Scientist: The target is a bacterial response regulator, or possibly one domain of it, and the binder is a 91-residue minibinder.

Target sequence: MKPTYIFEMDYKVVLVDDDAVVLFLHKVLVKRSCLPPVAFSCKNAREALEEMKGSGVENTPYLVLLDINMPIMNGWEFLDAIQSEKFKDHIYVVIATSSINSHDHRKAEEYPQFIDYLEKPLSVEVLNSVCDKIESLICREI

Starting binder: PSYPEALQRLIDAARNSDDMVVIKVHIYIAWNAFRPKNNLPPTKDAMKKFARVLMEVAEETGSPTLKEIIRLMVEFLGDKDLARMYRRLVN

This is the structural model for those sequences.
């Protein structure tokens, strides 16, 4: 087990999905996982981007559970938009999709923030595996 | 699946399983069929209509697991009419 101070490393979980039932289901699942409670959820990518800018005085890591297929600003456009932001190096993205496809998976791997590509709805077991990945990545900075 | 098929699968899951994961999967599948069937976007307002359907399934099946999921859903939605309907369902 890692030292207590690493276990207590503060990062925030954000949900970005236009589907109200998905936001509900994932909020419940995150609460039952080893992830921190959902800090905020957004029904579109623009809202998520603005919220992150508003809290940008801190270098707090964000774990974003990101839907790709959203109206107005899709998940790819969100990923592109964060590349010009000062906080881009503190963002970790799990893509949650209604159907797995290898083209989108390979596209996701091209983004520095990408850590996993998963099918909706997520499970507690899957979310617990995300904990291990993000804690490993954050711990490497030590 | 079609909406009738998805709804029947949810009913069967509620009758035959206490596993919240299994029931949540079938809720998601039924939701994805419910929206196109009723020409609804994936909004909280549409979710309120879907919650009424879930309450009917819970009443028919008696599933305590589905009732608990609906309780959390009603809290998430914050709607007075749904809260009243939920209290009638469990009382």
């Amino acid at each position: 087990m890692k030292p207590t101070y690493i276990f207590e490393m503060d990062y925030k979980v954000v949900l970005v999905d236009d589907d109200a039932v998905v936001l509900f289901l994932h909020k419940v699942l995150v609460k039952r996982s080893c992830l921190p409670p959902v800090a905020f959820s957004c029904k579109n990518a623009r809202e998520a981007l603005e919220e992150m800018k508003g809290s940008g005085v801190e270098n707090t890591p964000y774990l974003v559970l990101l839907d790709i297929n959203m109206p107005i600003m899709n998940g790819w456009e969100f990923l592109d938009a964060i590349q010009s932001e000062k906080f881009k190096d503190h963002i970790y993205v799990v893509i949650a999709t209604s159907s797995i496809n290898s083209h989108d998976h390979r596209k996701a791997e091209e983004y520095p923030q990408f850590i996993d590509y998963l099918e909706k709805p997520l499970s507690v077991e899957v979310l617990n595996s995300v904990c291990d990945k993000i804690e490993s990545l954050i711990c490497r900075e030590i | 699946p079609s909406y009738p098929e998805a709804l029947q699968r949810l009913i069967d899951a509620a009758r035959n399983s206490d596993d919240m994961v299994v029931i949540k999967v079938h809720i998601y599948i039924a939701w994805n069929a419910f929206r196109p069937k009723n020409n609804l976007p994936p909004t909280k307002d549409a979710m309120k209509k879907f919650a009424r359907v879930l309450m009917e399934v819970a009443e028919e099946t008696g599933s305590p697991t589905l009732k608990e999921i609906i309780r959390l859903m009603v809290e998430f939605l914050g709607d007075k009419d749904l809260a009243r309907m939920y209290r009638r369902l469990v009382n």

Where do they meet?

Colleague: The site is a largely hydrophobic helical stretch of the target, from Ala20 to Arg32, together with Asp18 and Asp19 just before it, Ser98, and residues around Pro121. The binder faces it with helices 2, 3 and 4 and a loop. All structures and effects here come from computation, not experiment. Each trial mutates the parent, meaning the best design so far, and is compared with it.

Scientist: Does the L72F variant retain less affinity for the target than the parent?

Colleague: Yes, it is predicted to retain far less. Leu72, on binder helix 4, rests against the target's Phe24 and Val28. With phenylalanine there is no reliable pose, so I can only infer that the larger, rigid ring fits that space poorly.

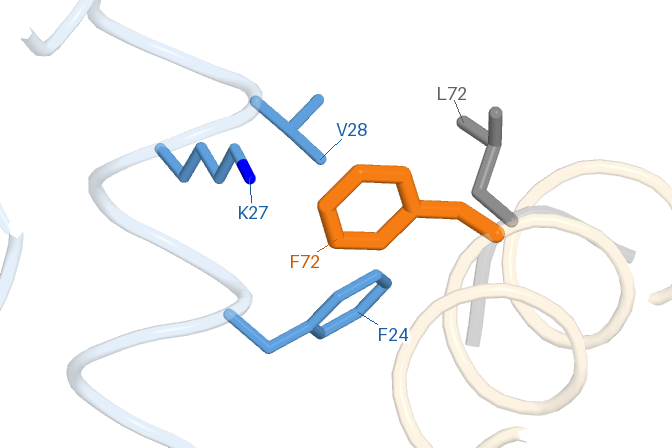
L72F overlaid on the parent's pose, with the old side chain gray, the new one orange, and target Phe24, Lys27 and Val28 blue. Only one of the repeated predictions is pictured each time, with dashes for its possible hydrogen bonds; some don't hold up in repeat predictions, and the text doesn't count them.

Scientist: Can you tell me if R35M makes this a weaker binder?

Colleague: Yes, a much weaker one in the prediction. Arg35, on binder helix 2, only grazes the target's Asp19, yet the methionine variant cannot be placed with confidence. A positive charge near that aspartate may matter even with little direct contact.

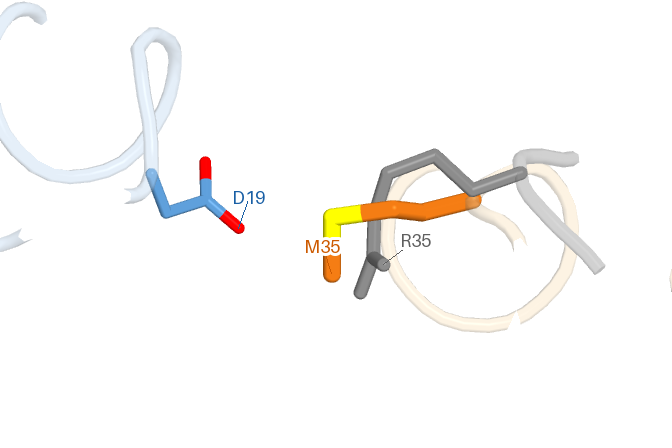
R35M overlaid on the parent's pose beside target Asp19.

Scientist: State whether W31F is favourable or unfavourable for binding.

Colleague: Strongly unfavourable, as modelled. Trp31, on binder helix 2, lies against the target's Asp19 and Val21 and hydrogen-bonds to the aspartate. Phenylalanine is smaller and has no ring NH to donate, which may be why no dependable pose emerges.

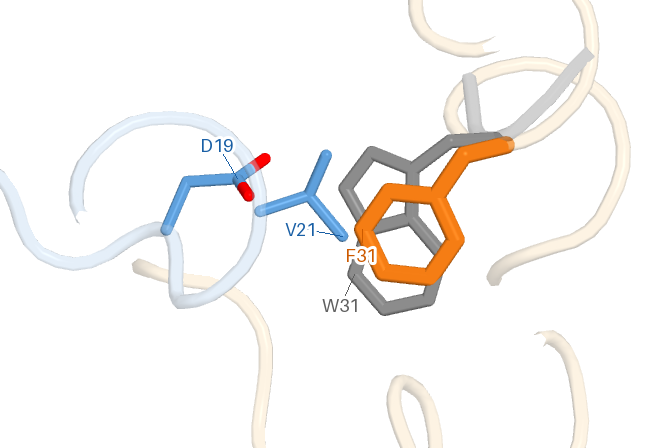
W31F overlaid on the parent's pose beside target Asp19 and Val21.

Scientist: Predict the direction in which M73I shifts affinity.

Colleague: Downward; predicted affinity drops sharply. Met73, on binder helix 4, touches the target's Phe24, whereas the variant sits differently, with its isoleucine against the target's Ile6 and Phe7. A side chain that branches near the backbone may be unable to reproduce methionine's fit.

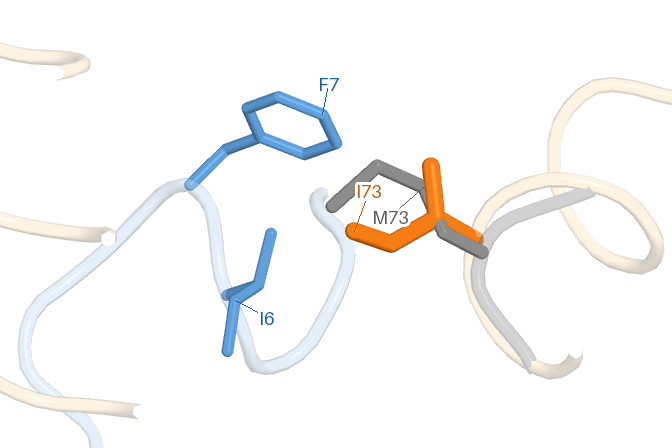
M73I near target Ile6 and Phe7, with the parent overlaid on the variant's pose.

Scientist: Does P36A retain less affinity than the parent?

Colleague: No, it is predicted to hold more, and it becomes the parent. Neither proline nor alanine at binder position 36 keeps steady contact with the target, so contacts don't explain the gain. Alanine may help helix 2 form, since it supplies the backbone NH that proline lacks.

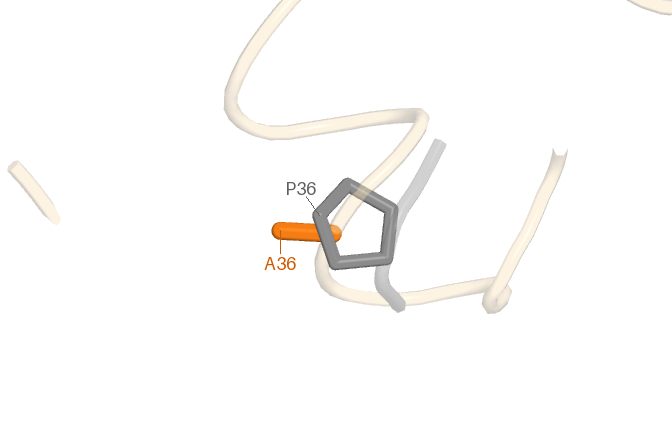
P36A, with no target residue near enough to be drawn.

Scientist: Would M20Y make this a weaker binder?

Colleague: Not weaker, just about equivalent in the prediction, so the parent stays. Met20, on binder helix 2, leans on the target's Arg32. Tyrosine does too and also reaches the target's Val28, but the added contact brings no clear benefit.

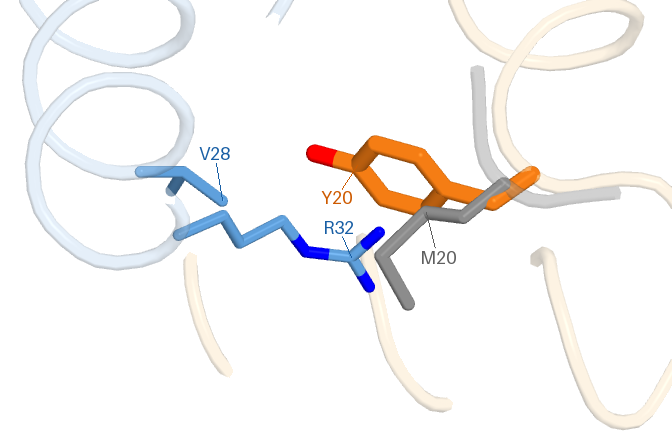
M20Y beside target Val28 and Arg32.

Scientist: Is V21E favourable or unfavourable for binding?

Colleague: Favourable, as modelled, making P36A/V21E the parent. Val21 on binder helix 2 has no lasting contact with the target, while glutamate forms a salt bridge with the target's Arg32. A longer, negatively charged side chain seems to put an idle position to use.

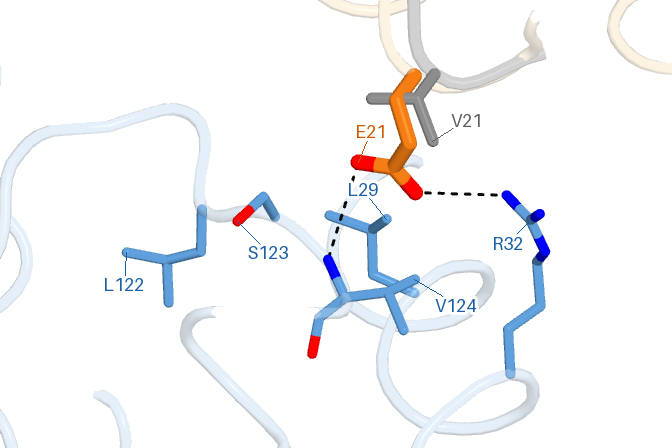
V21E near target Leu29, Arg32 and Leu122 to Val124.

Scientist: Which way does F76D shift affinity?

Colleague: Neither way; predicted affinity is about unchanged, and the mutation is not kept. Phe76, on binder helix 4, sits against the target's Leu23 and Phe24. Aspartate gives up Leu23, still touches Phe24 and forms a salt bridge with the target's Lys27, while the binder's Glu21 picks up the target's Ser123. The new contacts may offset the lost hydrophobic one.

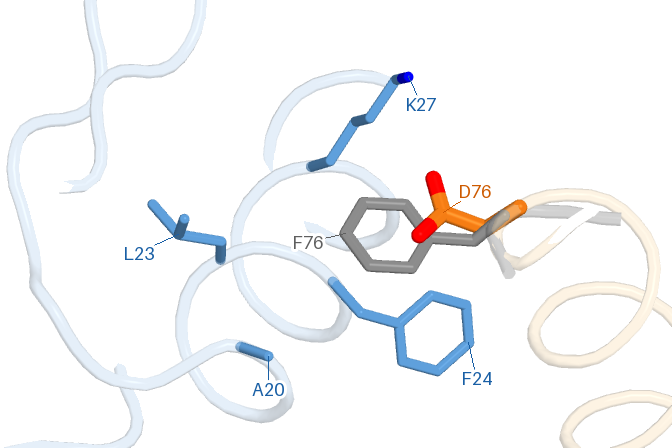
F76D beside target Ala20, Leu23, Phe24 and Lys27.

Scientist: Does the E21K variant retain less affinity than the parent?

Colleague: Yes, it is computed to retain less. Binder position 21 trades its salt bridge with the target's Arg32 for one with the target's Glu125, and the binder's Lys24 loses contact with the target's Leu29. Salt bridges appear not to be interchangeable here, perhaps because lysine also brings positive charge near that arginine.

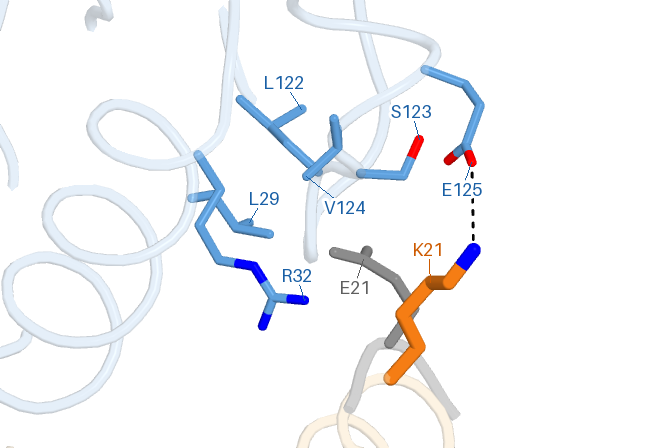
E21K near target Leu29, Arg32 and Leu122 to Glu125.

Scientist: I wonder whether W31Y makes this a weaker binder.

Colleague: Yes, far weaker by prediction. Tyrosine keeps both the hydrogen bond to the target's Asp19 and the packing against Asp19 and neighbouring Val21, though the binder's Lys24 again parts from the target's Leu29. The local contacts don't explain so large a drop. They suggest that a hydrogen bond alone is insufficient and that tryptophan's size and shape matter.

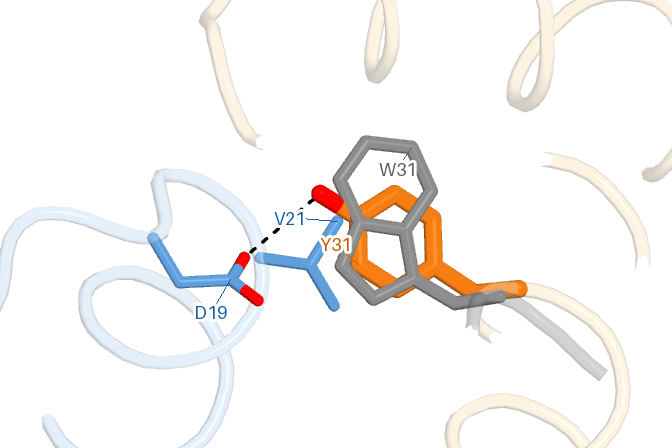
W31Y beside target Asp19 and Val21.

Scientist: State whether W31E is favourable or unfavourable.

Colleague: Very unfavourable for predicted binding. Glutamate still touches the target's Val21, but it replaces the hydrogen bond to the target's Asp19 with a nearby negative charge, which probably repels. The contact between binder Lys24 and target Leu29 is lost too.

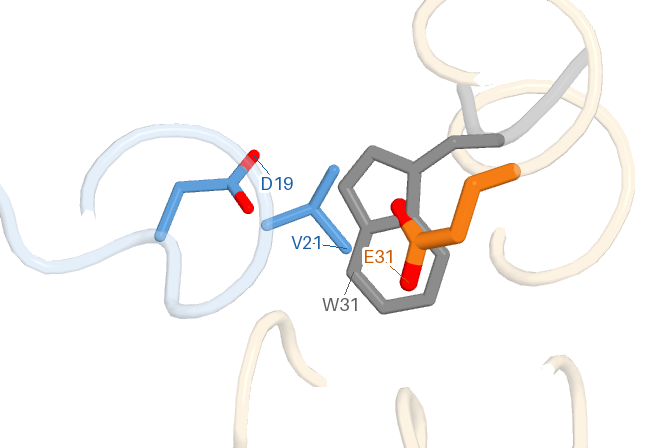
W31E beside target Asp19 and Val21.

Scientist: Predict how M73L shifts affinity.

Colleague: Downward; affinity is expected to drop. Leucine touches the target's Phe24 just as methionine does, so the contacts offer no explanation. Possibly the flexible, unbranched methionine follows the ring more closely.

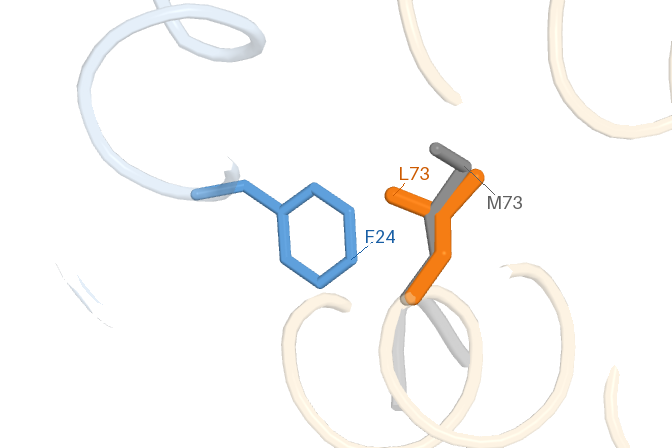
M73L beside target Phe24.

Scientist: Does R35S retain less affinity than the parent?

Colleague: Yes, less in the prediction. In this parent, the binder's Arg35 forms a salt bridge with the target's Asp19, whereas the short, neutral serine makes no steady contact. Together with R35M, that points to a role for the positive charge.

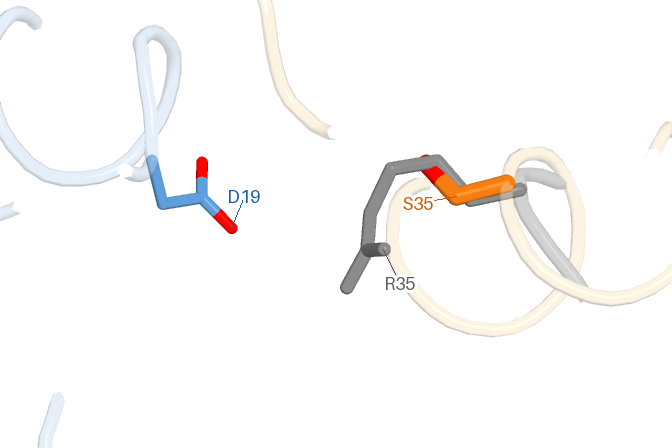
R35S beside target Asp19.

Scientist: Does A58G make this a weaker binder?

Colleague: Not weaker, roughly equivalent as modelled, so alanine stays. Position 58, on binder helix 3, makes no persistent target contact with either residue. The binder's Tyr28 loses touch with the target's Lys120, apparently at little cost.

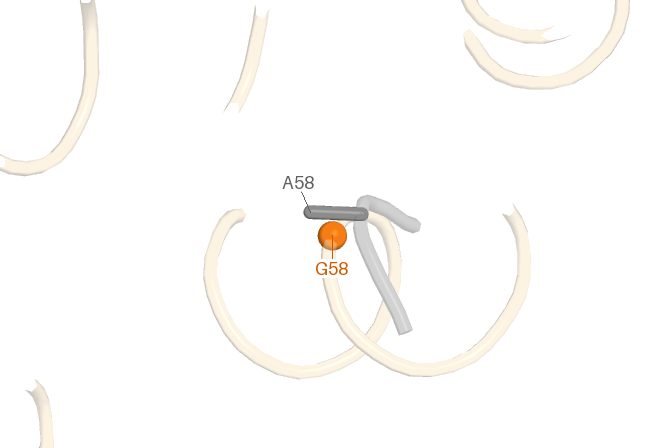
A58G, with no target residue near enough to be drawn.

Scientist: Is M73E favourable or unfavourable for binding?

Colleague: Heavily unfavourable, by prediction. The binder's Met73 lies against the target's Phe24, and with glutamate no trustworthy pose is found. Burying a charge against that hydrophobic ring would probably be costly.

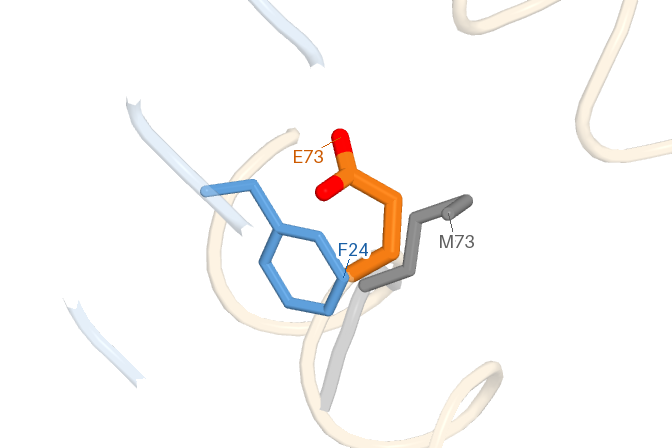
M73E overlaid on the parent's pose beside target Phe24.

Scientist: In which direction does W31H shift affinity?

Colleague: Downward; computed affinity falls steeply. Histidine keeps contact with the target's Val21 but neither touches nor hydrogen-bonds to the target's Asp19, and binder Lys24 loses target Leu29. Histidine can donate a hydrogen bond, but its smaller ring may not span both of tryptophan's partners.

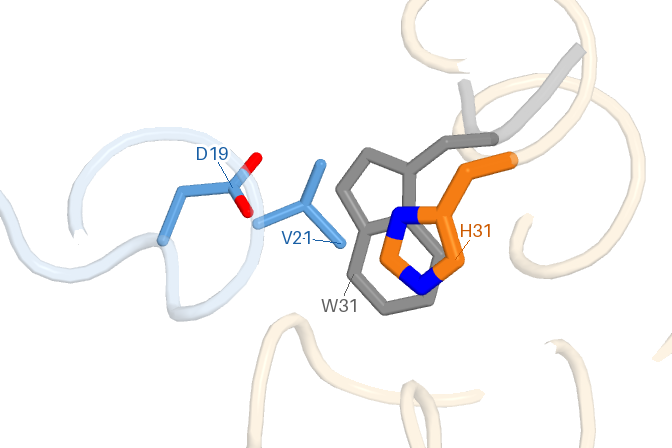
W31H beside target Asp19 and Val21.

Scientist: Does the K24M variant retain less affinity than the parent?

Colleague: No, it is predicted to hold more, so the parent becomes P36A/V21E/K24M. Lys24, on binder helix 2, lies against the target's Leu25 and Leu29 and hydrogen-bonds to the target's backbone at Leu122. Methionine gives up that bond, keeps both leucines and adds the target's Val28, while the binder's Glu21 gains contact with target Leu29. An uncharged chain of similar length likely suits this hydrophobic patch better.

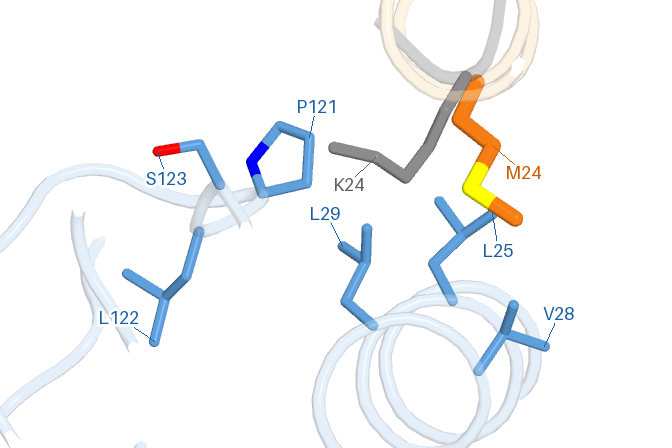
K24M near target Leu25, Val28, Leu29 and Pro121 to Ser123.

Scientist: Can you tell me if F76M weakens binding?

Colleague: It is predicted to be about equivalent, and the parent stays. The binder's Phe76 now touches the target's Leu23, Phe24 and Lys27, of which methionine keeps only Phe24. The other contacts seem to contribute little.

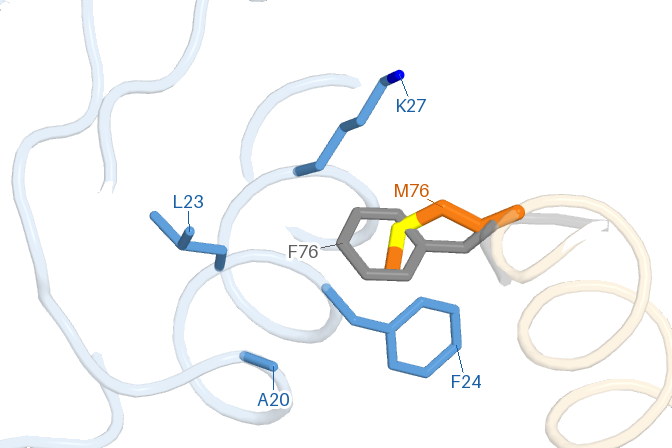
F76M beside target Ala20, Leu23, Phe24 and Lys27.

Scientist: State whether F76L is favourable or unfavourable.

Colleague: Neither; it looks neutral in the prediction and is not carried forward. Leucine only brushes the target's Phe24 and loses its Leu23 and Lys27, again suggesting that binder position 76 is tolerant.

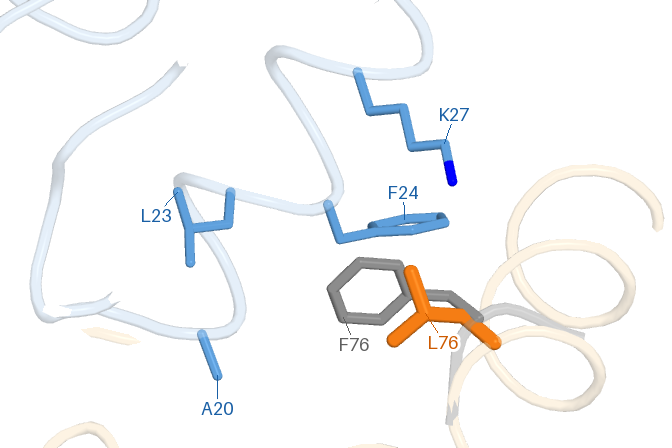
F76L beside target Ala20, Leu23, Phe24 and Lys27.

Scientist: Which design is best overall?

Colleague: P36A/V21E/K24M, which is predicted to bind far better than the starting design and has a confidently modelled interface.

Final binder: PSYPEALQRLIDAARNSDDMEVIMVHIYIAWNAFRAKNNLPPTKDAMKKFARVLMEVAEETGSPTLKEIIRLMVEFLGDKDLARMYRRLVN

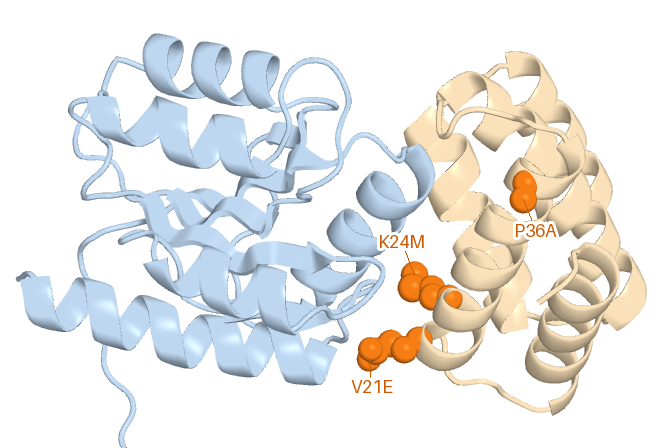
The whole final complex, with the target pale blue, the binder pale orange and the P36A/V21E/K24M side chains as orange spheres.

Scientist: So what does this target want from a binder?

Colleague: The predictions favour closely fitted hydrophobic side chains along its helix. The binder's Met47, Ile69, Leu72 and Met73 gather around the target's Phe24, and the binder's Met24 covers the target's Leu25, Val28 and Leu29. Binder Tyr28 meets target Val22, Leu25 and Pro121, and binder Pro42 makes a backbone hydrogen bond with target Ala20, although no trial tests positions 28, 42, 47 or 69.

At the target's Asp19, they favour tryptophan at binder position 31 and arginine at 35, with alanine rather than proline at 36. At binder position 21 they favour glutamate over valine or lysine. In the final model that glutamate touches the target's Leu29 and Val124 and hydrogen-bonds to the latter's backbone, so its value may not rest on the earlier salt bridge.

Binder positions 20 and 76 tolerate the replacements tried. The predictions argue against smaller rings or an acid at 31, removing the charge at 35, phenylalanine at 72, and branched or acidic side chains at 73.